The target is a DUF4248 domain-containing protein from Bacteroidales.

Target sequence: MKTETTATSVNPKEMPETANSTRIQTYSKSQLATLYLPHIQSASARRTLRSWIAQNTELQAALAQTGYSEKAILLTPAQVGLFFKFLGEP

Starting antibody Fv: VH: QITLKESGPTLVKPTQTLTLTCTFSGFSLTTPNAIVSWIRQPPGKALEWLALIDSMDHKVNNPSLKSRLTVTKDTSKNQVVLTMTNMDPVDTATYYCARTVPRITMDYWGQGTLVTVSS VL: DIQMTQSPSSLSTSVGDRVTITCRASQGINDKLAWYQQKPGKAPKLLIYEASNLFSGVASRFSGSGSGTDFTFTISSLQPEDVATYFCQQYEKTPYTFGQGTKLEIK

This is the structural model for those sequences.
């Protein structure tokens, strides 16, 4: 089952420029992984997301500028935006 | 501009194996969020989703077709291949490939190819 | 598997009329419901996703609503080019499944 995110959202009036854009907002890493890969189990989706980060040096560098931590449970809207930019939207 | 095109035989005999190829243009299968589905539609009937494959080769097959389905991809050719074994006249359908986006579902479809299974 | 039941199976109405088609899922699918238009000999065309979001390039007379198990598709003012079969499809859980379709005709 794909659950609705409970993360704090960015005001839509300040963000959207495209009709089909996924809303940039706070997600947990597990939630973000499931957005990309709802067809596999959550643990496998999280491992896949970690693999995508490991393979993308531009994303790694951008995340480093935001204080990104592999230990953090929640991702900020800025970090989520970087995932969408470098991995594509889910 | 994203386009998909199905290619393969249009006539197969019962018990034969069908192989269909979906060729993408305007979108790369190497992209992390790349997912491709196969769907079929028997004449005059509802659509039936068959399978998907994602960028990391995770695959999901419709359990109604058991182990008859194999989906593979060749990223160097920007192609996805569907193989379906032991074809039967009930498998006569138009077969489609479609780009799949988890939030949006199947947003771009190929034109489809009619596959007739008969003696 | 999640069964999708559409109503009505066929509908004949006049240009300019409001058209309503419903779709019911056999179990909750949240908002993961899409609507497609299919004309004879053509692939389905995505109209609506996440129950209510209009896909890019789709005319504003098309709309959708609902969540959970009960969903509605509406054409606010039927146009001649809207003659087609309309399908709902859930994508909450694999295997993804489609409704049987609603054939829409003009009187």
């Amino acid at each position: 089952m794909k659950t609705e995110t409970t993360a704090t959202s960015v005001n839509p009036k300040e963000m959207p420029e495209t009709a089909n854009s996924t809303r940039i907002q706070t997600y947990s890493k597990s939630q973000l992984a499931t957005l990309y890969l709802p067809h596999i189990q959550s643990a496998s989706a999280r491992r896949t997301l970690r693999s995508w980060i490991a393979q993308n040096t531009e994303l790694q560098a951008a995340l480093a500028q935001t204080g990104y931590s592999e230990k953090a449970i929640l991702l900020t809207p800025a970090q989520v935006g970087l995932f969408f930019k470098f991995l594509g939207e889910p | 501009q994203i386009t998909l095109k199905e290619s393969g035989p249009t006539l197969v005999k019962p018990t034969q194996t069908l192989t269909l190829t979906c060729t993408f243009s305007g979108f790369s299968l190497t992209t992390p969020n790349a997912i491709v589905s196969w769907i079929r539609q028997p004449p005059g009937k509802a659509l039936e989703w068959l399978a998907l494959i994602d960028s990391m080769d995770h695959k999901v097959n419709n359990p109604s077709l058991k182990s008859r389905l194999t989906v593979t991809k060749d990223t160097s050719k920007n192609q996805v291949v569907l193989t379906m074994t032991n074809m039967d006249p009930v498998d006569t359908a138009t077969y489609y490939c479609a780009r799949t986006v988890p939030r949006i579902t199947m947003d771009y479809w190929g034109q489809g190819t009619l596959v007739t299974v008969s003696s | 598997d999640i069964q999708m039941t559409q109503s009505p199976s066929s509908l004949s109405t006049s240009v300019g009329d409001r058209v309503t088609i419903t779709c019911r899922a056999s179990q909750g699918i949240n908002d993961k419901l899409a609507w497609y238009q299919q004309k004879p000999g053509k692939a389905p065309k995505l109209l609506i996703y996440e129950a209510s979001n209009l896909f890019s390039g789709v005319a504003s007379r098309f709309s959708g609503s609902g969540s959970g198990t009960d969903f509605t598709f509406t054409i606010s003012s039927l146009q001649p080019e809207d003659v087609a079969t309309y399908f709902c499809q859930q994508y909450e859980k694999t295997p993804y499944t489609f409704g049987q379709g609603t054939k829409l005709e003009i009187k």

All structures and effects here are computed rather than measured, with each outcome drawn from comparing how a model rates the predicted interfaces.

The first variant is L:D31N (H: and L: mark the antibody's heavy and light chains, each numbered sequentially, and target residues have no prefix). This CDR-L1 aspartate has no consistent contact with the target. The variant ranks about level with the start and is not kept. The pose shifts, but the asparagine finds no partner either, so the charge here seems to matter little.

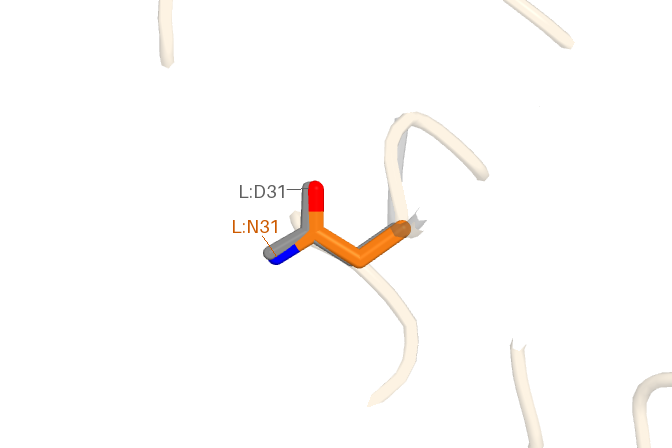
L:D31N with the old binder laid onto the new pose, the old side chain gray and the new one orange; target residues, blue in close-ups, are too distant to appear. Throughout, dashed lines are the polar contacts of just the one model drawn; the description keeps to bonds found in a majority of the models.

H:H58Y/L:S56M changes a CDR-H2 histidine that rests against I40 and T48, and a CDR-L2 serine that grazes N20. It scores far below the start, and the model can no longer place the antibody with confidence. The larger tyrosine may crowd I40 and T48, but either mutation could be responsible.

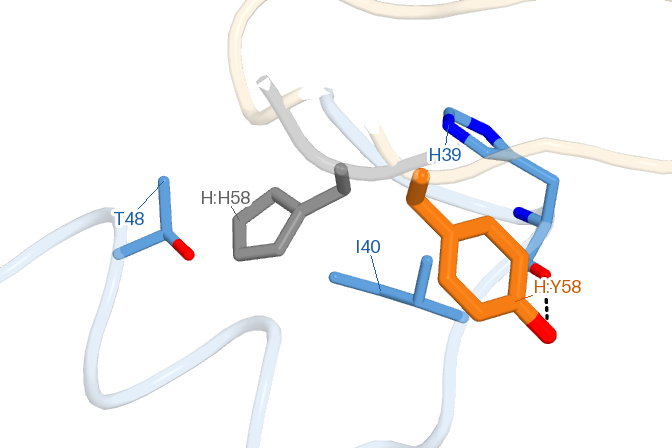
H:H58Y beside target residues H39, I40 and T48.

L:F55Y adds a hydroxyl to a CDR-L2 phenylalanine that only brushes N20. The predicted effect is neutral, so the starting design stays. In the shifted pose the tyrosine makes no stable target contact, which probably leaves its hydroxyl little to contribute.

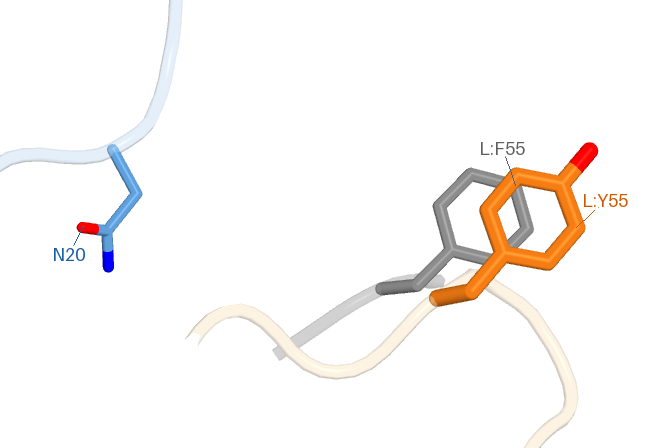
L:F55Y with target residue N20.

H:T31A/L:F55Y pairs that same mutation near N20 with the trimming of a CDR-H1 threonine that lightly touches L87. This variant ranks better and becomes the best design so far. The pose moves: L:Y55 now lies against N20, H:A31 has no lasting contact, and H:M56 loses touch with T48. Since L:F55Y alone made no difference, the gain probably comes from H:T31A or from the combination. A smaller side chain at the edge of the interface may let the antibody settle differently.

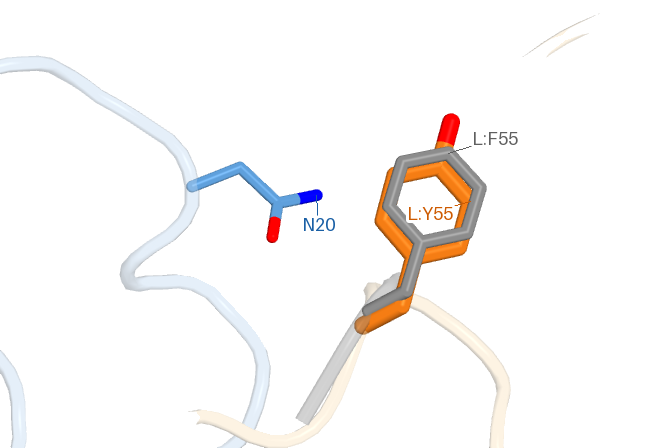
The L:F55Y mutation of this pair, shown with target residue N20.

H:M106F replaces a CDR-H3 methionine that does not engage the target in any steady way. The predicted effect is positive, and the mutation is carried forward. The phenylalanine has no steady target contact either, so direct contacts do not explain the gain. The pose does shift, and one possibility is that a rigid ring supports the loop better than a flexible methionine.

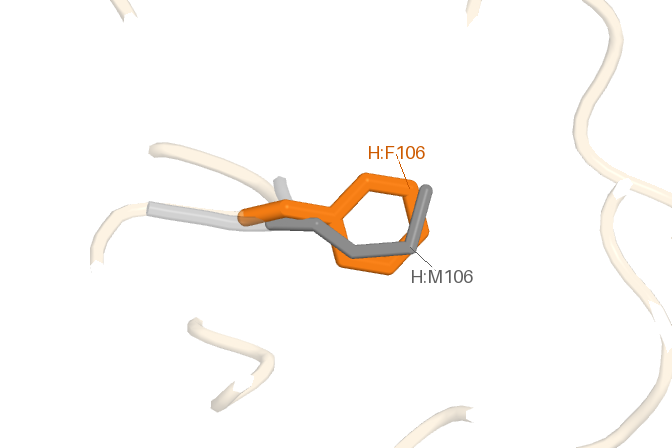
H:M106F, with no target residue near enough to draw.

H:R103N/H:I104Y alters neighbouring CDR-H3 residues. The arginine lies along N20, S21 and T22, while the isoleucine just reaches N20. The variant ranks far worse than the best design so far. H:N103 keeps only T22, and elsewhere H:H58 loses T48, although H:Y104 sits against N20 and hydrogen bonds to its backbone. Asparagine may be too short to cover this target loop as arginine does, though the mutations are not tested separately. A new hydrogen bond evidently does not guarantee a better prediction.

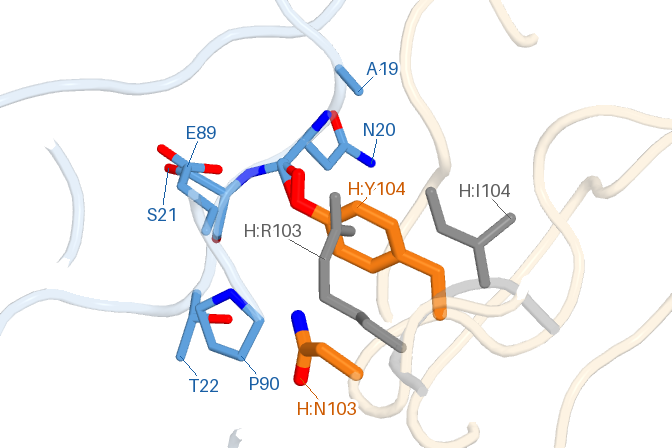
H:R103N/H:I104Y with target residues A19 to T22, E89 and P90.

L:T94Q lengthens a CDR-L3 threonine that has no regular partner on the target. It scores about the same as the best design so far and is dropped. The glutamine does reach H39, but the heavy chain already surrounds that histidine, so a further flexible contact may add little.

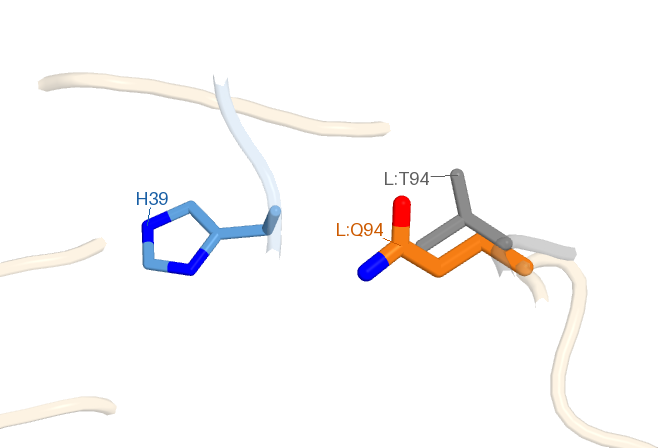
L:T94Q with target residue H39.

H:D54S shortens and neutralizes a CDR-H2 aspartate that touches H39 and hydrogen bonds to it. By the model, this variant is far less likely to bind, and no reliable pose emerges. As a single mutation, it points squarely at the aspartate. A carboxylate is a good acceptor for a histidine ring NH, and serine probably lacks the reach and charge to stand in for it.

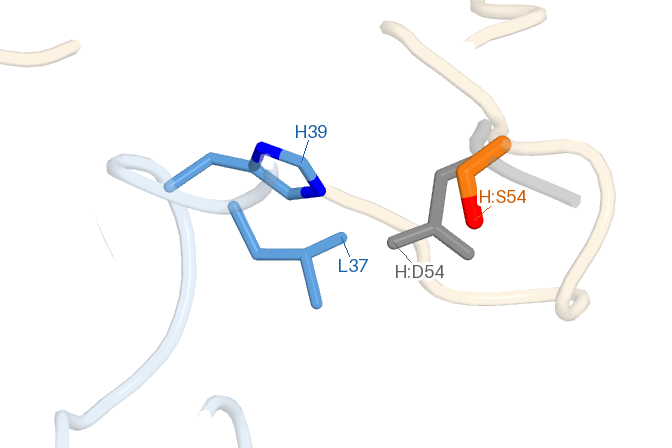
H:D54S laid onto the earlier design's pose, with target residues L37 and H39.

H:P32L/H:H58F replaces the CDR-H1 proline that sits against W52 and L87, along with the histidine next to I40 and T48. The predicted effect is strongly negative, and the antibody's placement becomes uncertain. Leucine could loosen the loop or overfill the proline's space, while phenylalanine lacks histidine's polar nitrogens. Both variants with a larger ring in place of H:H58 fare badly, but each carries another mutation, so the blame stays open.

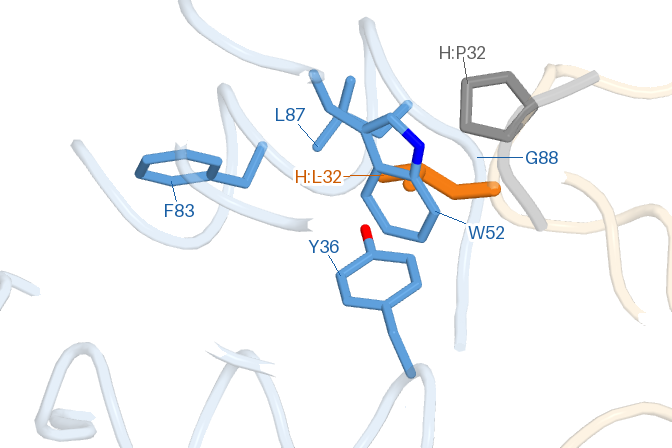
H:P32L laid onto the earlier design's pose, with target residues Y36, W52, F83, L87 and G88.

H:V101R puts a long, positive side chain where a CDR-H3 valine skims P90. The variant is expected to be a stronger binder and takes over as the best design so far. The arginine lies against E89 and P90 and hydrogen bonds to the backbone of both. As the pose adjusts, the framework residue L:Y49 also gains a hydrogen bond to the A19 backbone. E89 and P90 end the target chain as modelled, and that acidic, oxygen-rich tip plausibly suits a positively charged donor with more reach than valine.

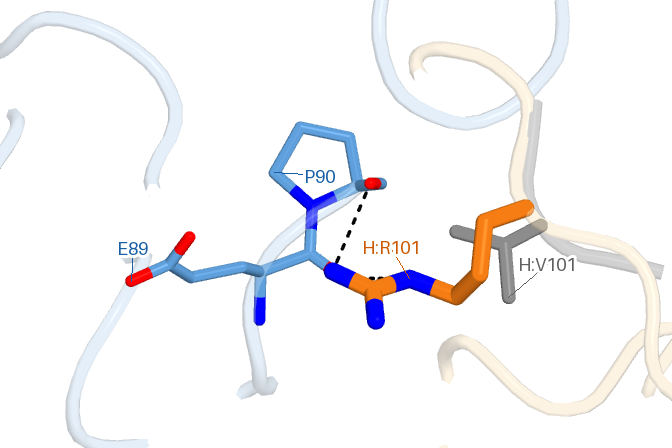
H:V101R with target residues E89 and P90.

L:D31N comes up again on this new background, where the aspartate still has no firm target contact. The ranking is essentially unchanged, and the aspartate stays. The asparagine also remains unengaged, consistent with a position outside the interface.

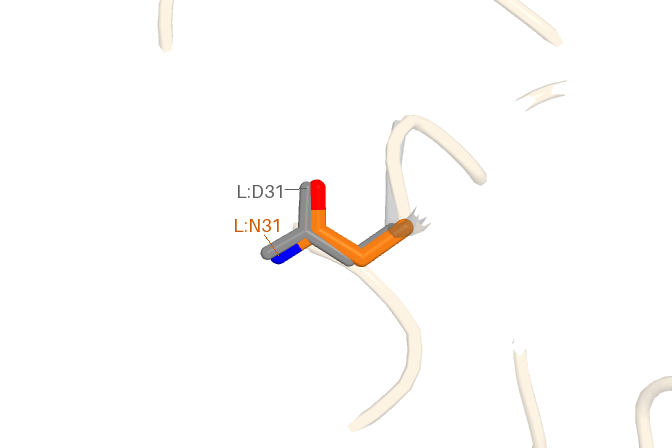
L:D31N, with no target residue within drawing distance.

H:I35F/H:P102M changes a CDR-H1 isoleucine that meets H39 and a CDR-H3 proline nestled among Y36, P38 and P90. It scores far below the best design so far, with no trustworthy pose to inspect. Phenylalanine may crowd H39, and methionine gives up proline's compact shape and backbone restraint. Either or both could account for the loss.

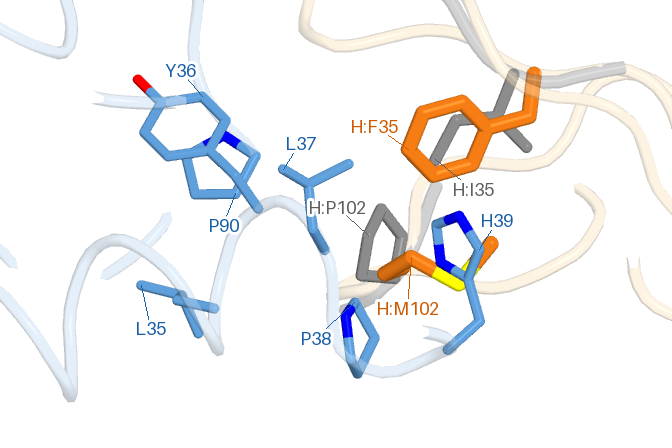
H:I35F/H:P102M with target residues L35 to H39 and P90.

H:M56F makes an aromatic residue of the CDR-H2 methionine that leans on W52. The model expects a weaker binder, so the methionine is retained. The phenylalanine contacts T48 and S51 instead of W52. A flexible methionine can probably fit against the tryptophan where a rigid ring cannot, and the small polar residues on that helix seem to be poor replacements as partners.

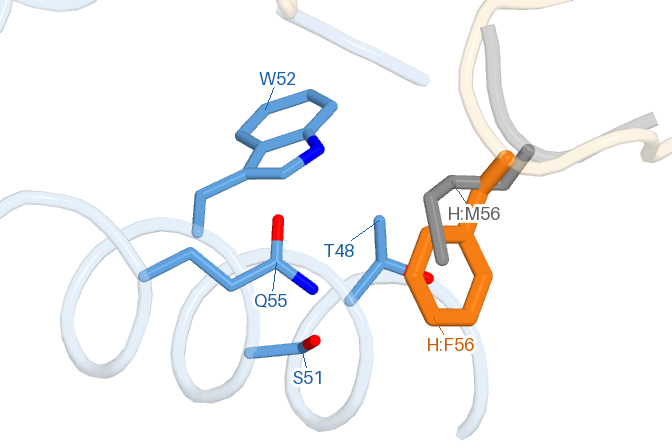
H:M56F with target residues T48, S51, W52 and Q55.

L:S56T adds a methyl group to the CDR-L2 serine, whose backbone at this stage hydrogen bonds to N20. There is no appreciable predicted effect, and the mutation is not adopted. Threonine also hydrogen bonds to N20, so either small hydroxyl residue appears to serve.

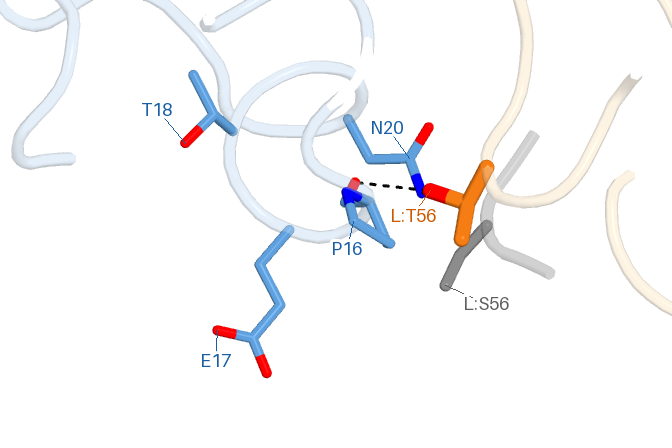
L:S56T with target residues P16, E17, T18 and N20.

H:D54Y/H:V60T changes CDR-H2 residues that both touch H39, the aspartate also forming a hydrogen bond to it. This variant ranks far worse, and the model settles on no dependable arrangement. With serine and now tyrosine faring badly in place of H:D54, loss of the carboxylate is the simplest shared explanation. Tyrosine's bulk or the added polarity of H:T60 may contribute too.

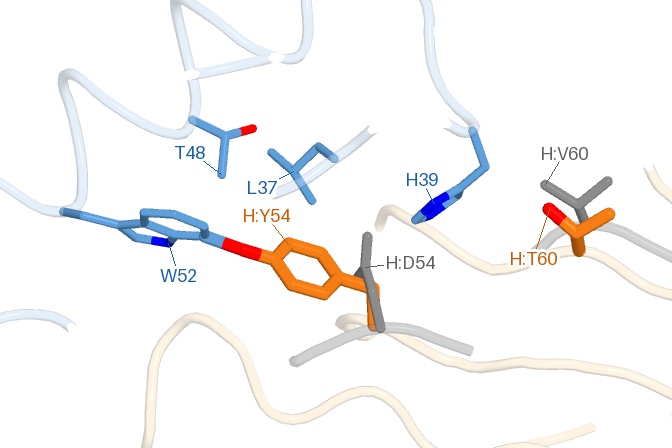
H:D54Y/H:V60T with target residues L37, H39, T48 and W52.

H:N33R/H:T105G replaces a CDR-H1 asparagine that contacts Y36 and G88 and hydrogen bonds to the E89 backbone, plus a CDR-H3 threonine with no persistent target contact. The predicted effect is negative. H:R33 preserves the asparagine's interactions and also rests on E89, while H:R103 gains a salt bridge to that glutamate. However, H:P32 loses L87, H:M56 loses W52, and H:R101 no longer lies against P90. The lost nonpolar contact seems to outweigh the new charge pairing, whether the cause is the bulkier arginine or a loop loosened by glycine.

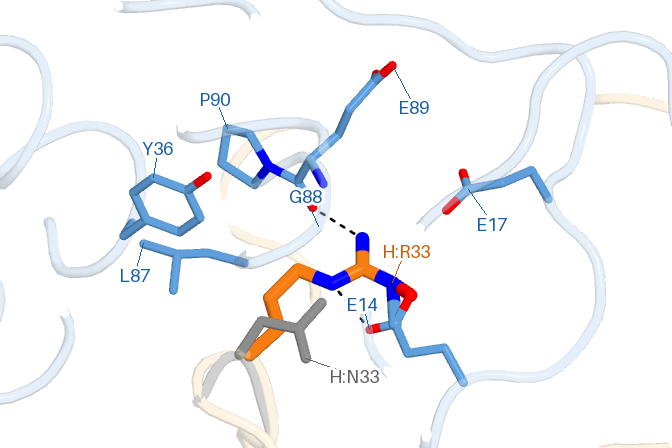
H:N33R with the old binder laid onto the new pose, among target residues including Y36, L87, G88, E89 and P90.

L:Y55F takes the hydroxyl back off the CDR-L2 tyrosine that rests against N20. It ranks level with the best design so far, which keeps its tyrosine. Phenylalanine makes the same contact, so the ring appears sufficient. This also hints that H:T31A mattered more in the earlier pair, although it is never tested alone.

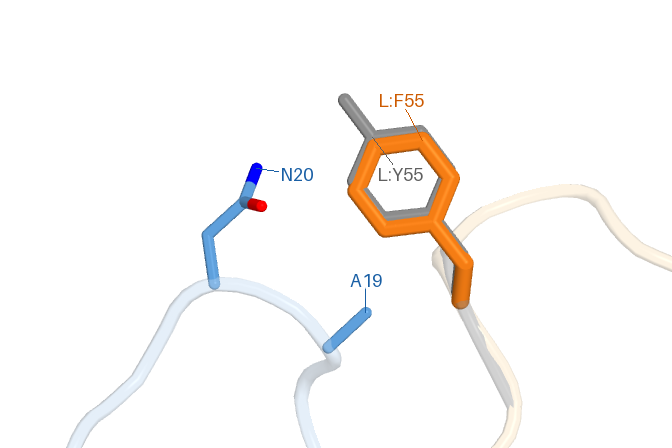
L:Y55F with target residues A19 and N20.

The best design overall is H:T31A/H:V101R/H:M106F/L:F55Y. It ranks far better than the start, and its interface is predicted with confidence.

Final sequence: VH: QITLKESGPTLVKPTQTLTLTCTFSGFSLTAPNAIVSWIRQPPGKALEWLALIDSMDHKVNNPSLKSRLTVTKDTSKNQVVLTMTNMDPVDTATYYCARTRPRITFDYWGQGTLVTVSS VL: DIQMTQSPSSLSTSVGDRVTITCRASQGINDKLAWYQQKPGKAPKLLIYEASNLYSGVASRFSGSGSGTDFTFTISSLQPEDVATYFCQQYEKTPYTFGQGTKLEIK

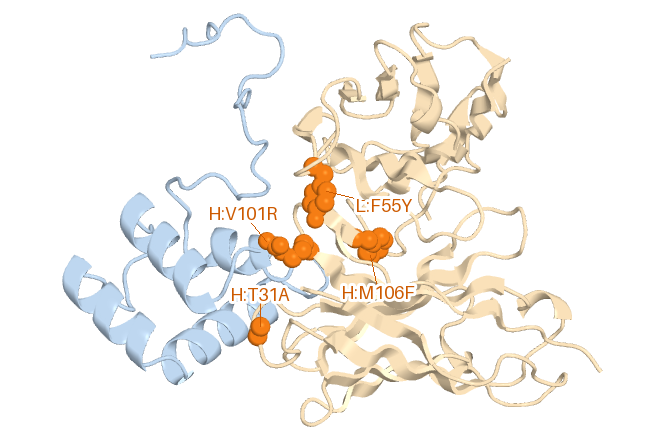
The whole final complex, with the target pale blue, the binder pale orange and the side chains that differ from the start as orange spheres.

Against this target, the predictions favor a close fit around H39, with an aspartate at H:54 to hydrogen bond to it and the aliphatic H:I35, H:L52 and H:V60 alongside. At the target's C-terminal end they favor donors to the backbone: a long arginine at H:101 for E89 and P90, and a compact asparagine at H:33 for E89. Nonpolar contact comes from a flexible methionine at H:56 on W52, from H:P32 on W52 and L87, and from H:P102 on Y36, P38 and P90.

Along the loop from A19 to T22, the preferred design uses H:R103 and L:Y49 for hydrogen bonds to the target backbone. Near N20, either phenylalanine or tyrosine serves at L:55, and either serine or threonine at L:56. The model also favors phenylalanine at H:106 and probably alanine at H:31, though neither makes steady contact with the target.

The clearest things to avoid, by these predictions, are removing H:D54 and putting phenylalanine at H:56. Paired mutations also argue, less directly, against enlarging H:I35, H:H58 or H:N33, replacing either interface proline, or shortening H:R103. An added hydrogen bond or salt bridge does not pay off in the variants that give up existing contacts along the way.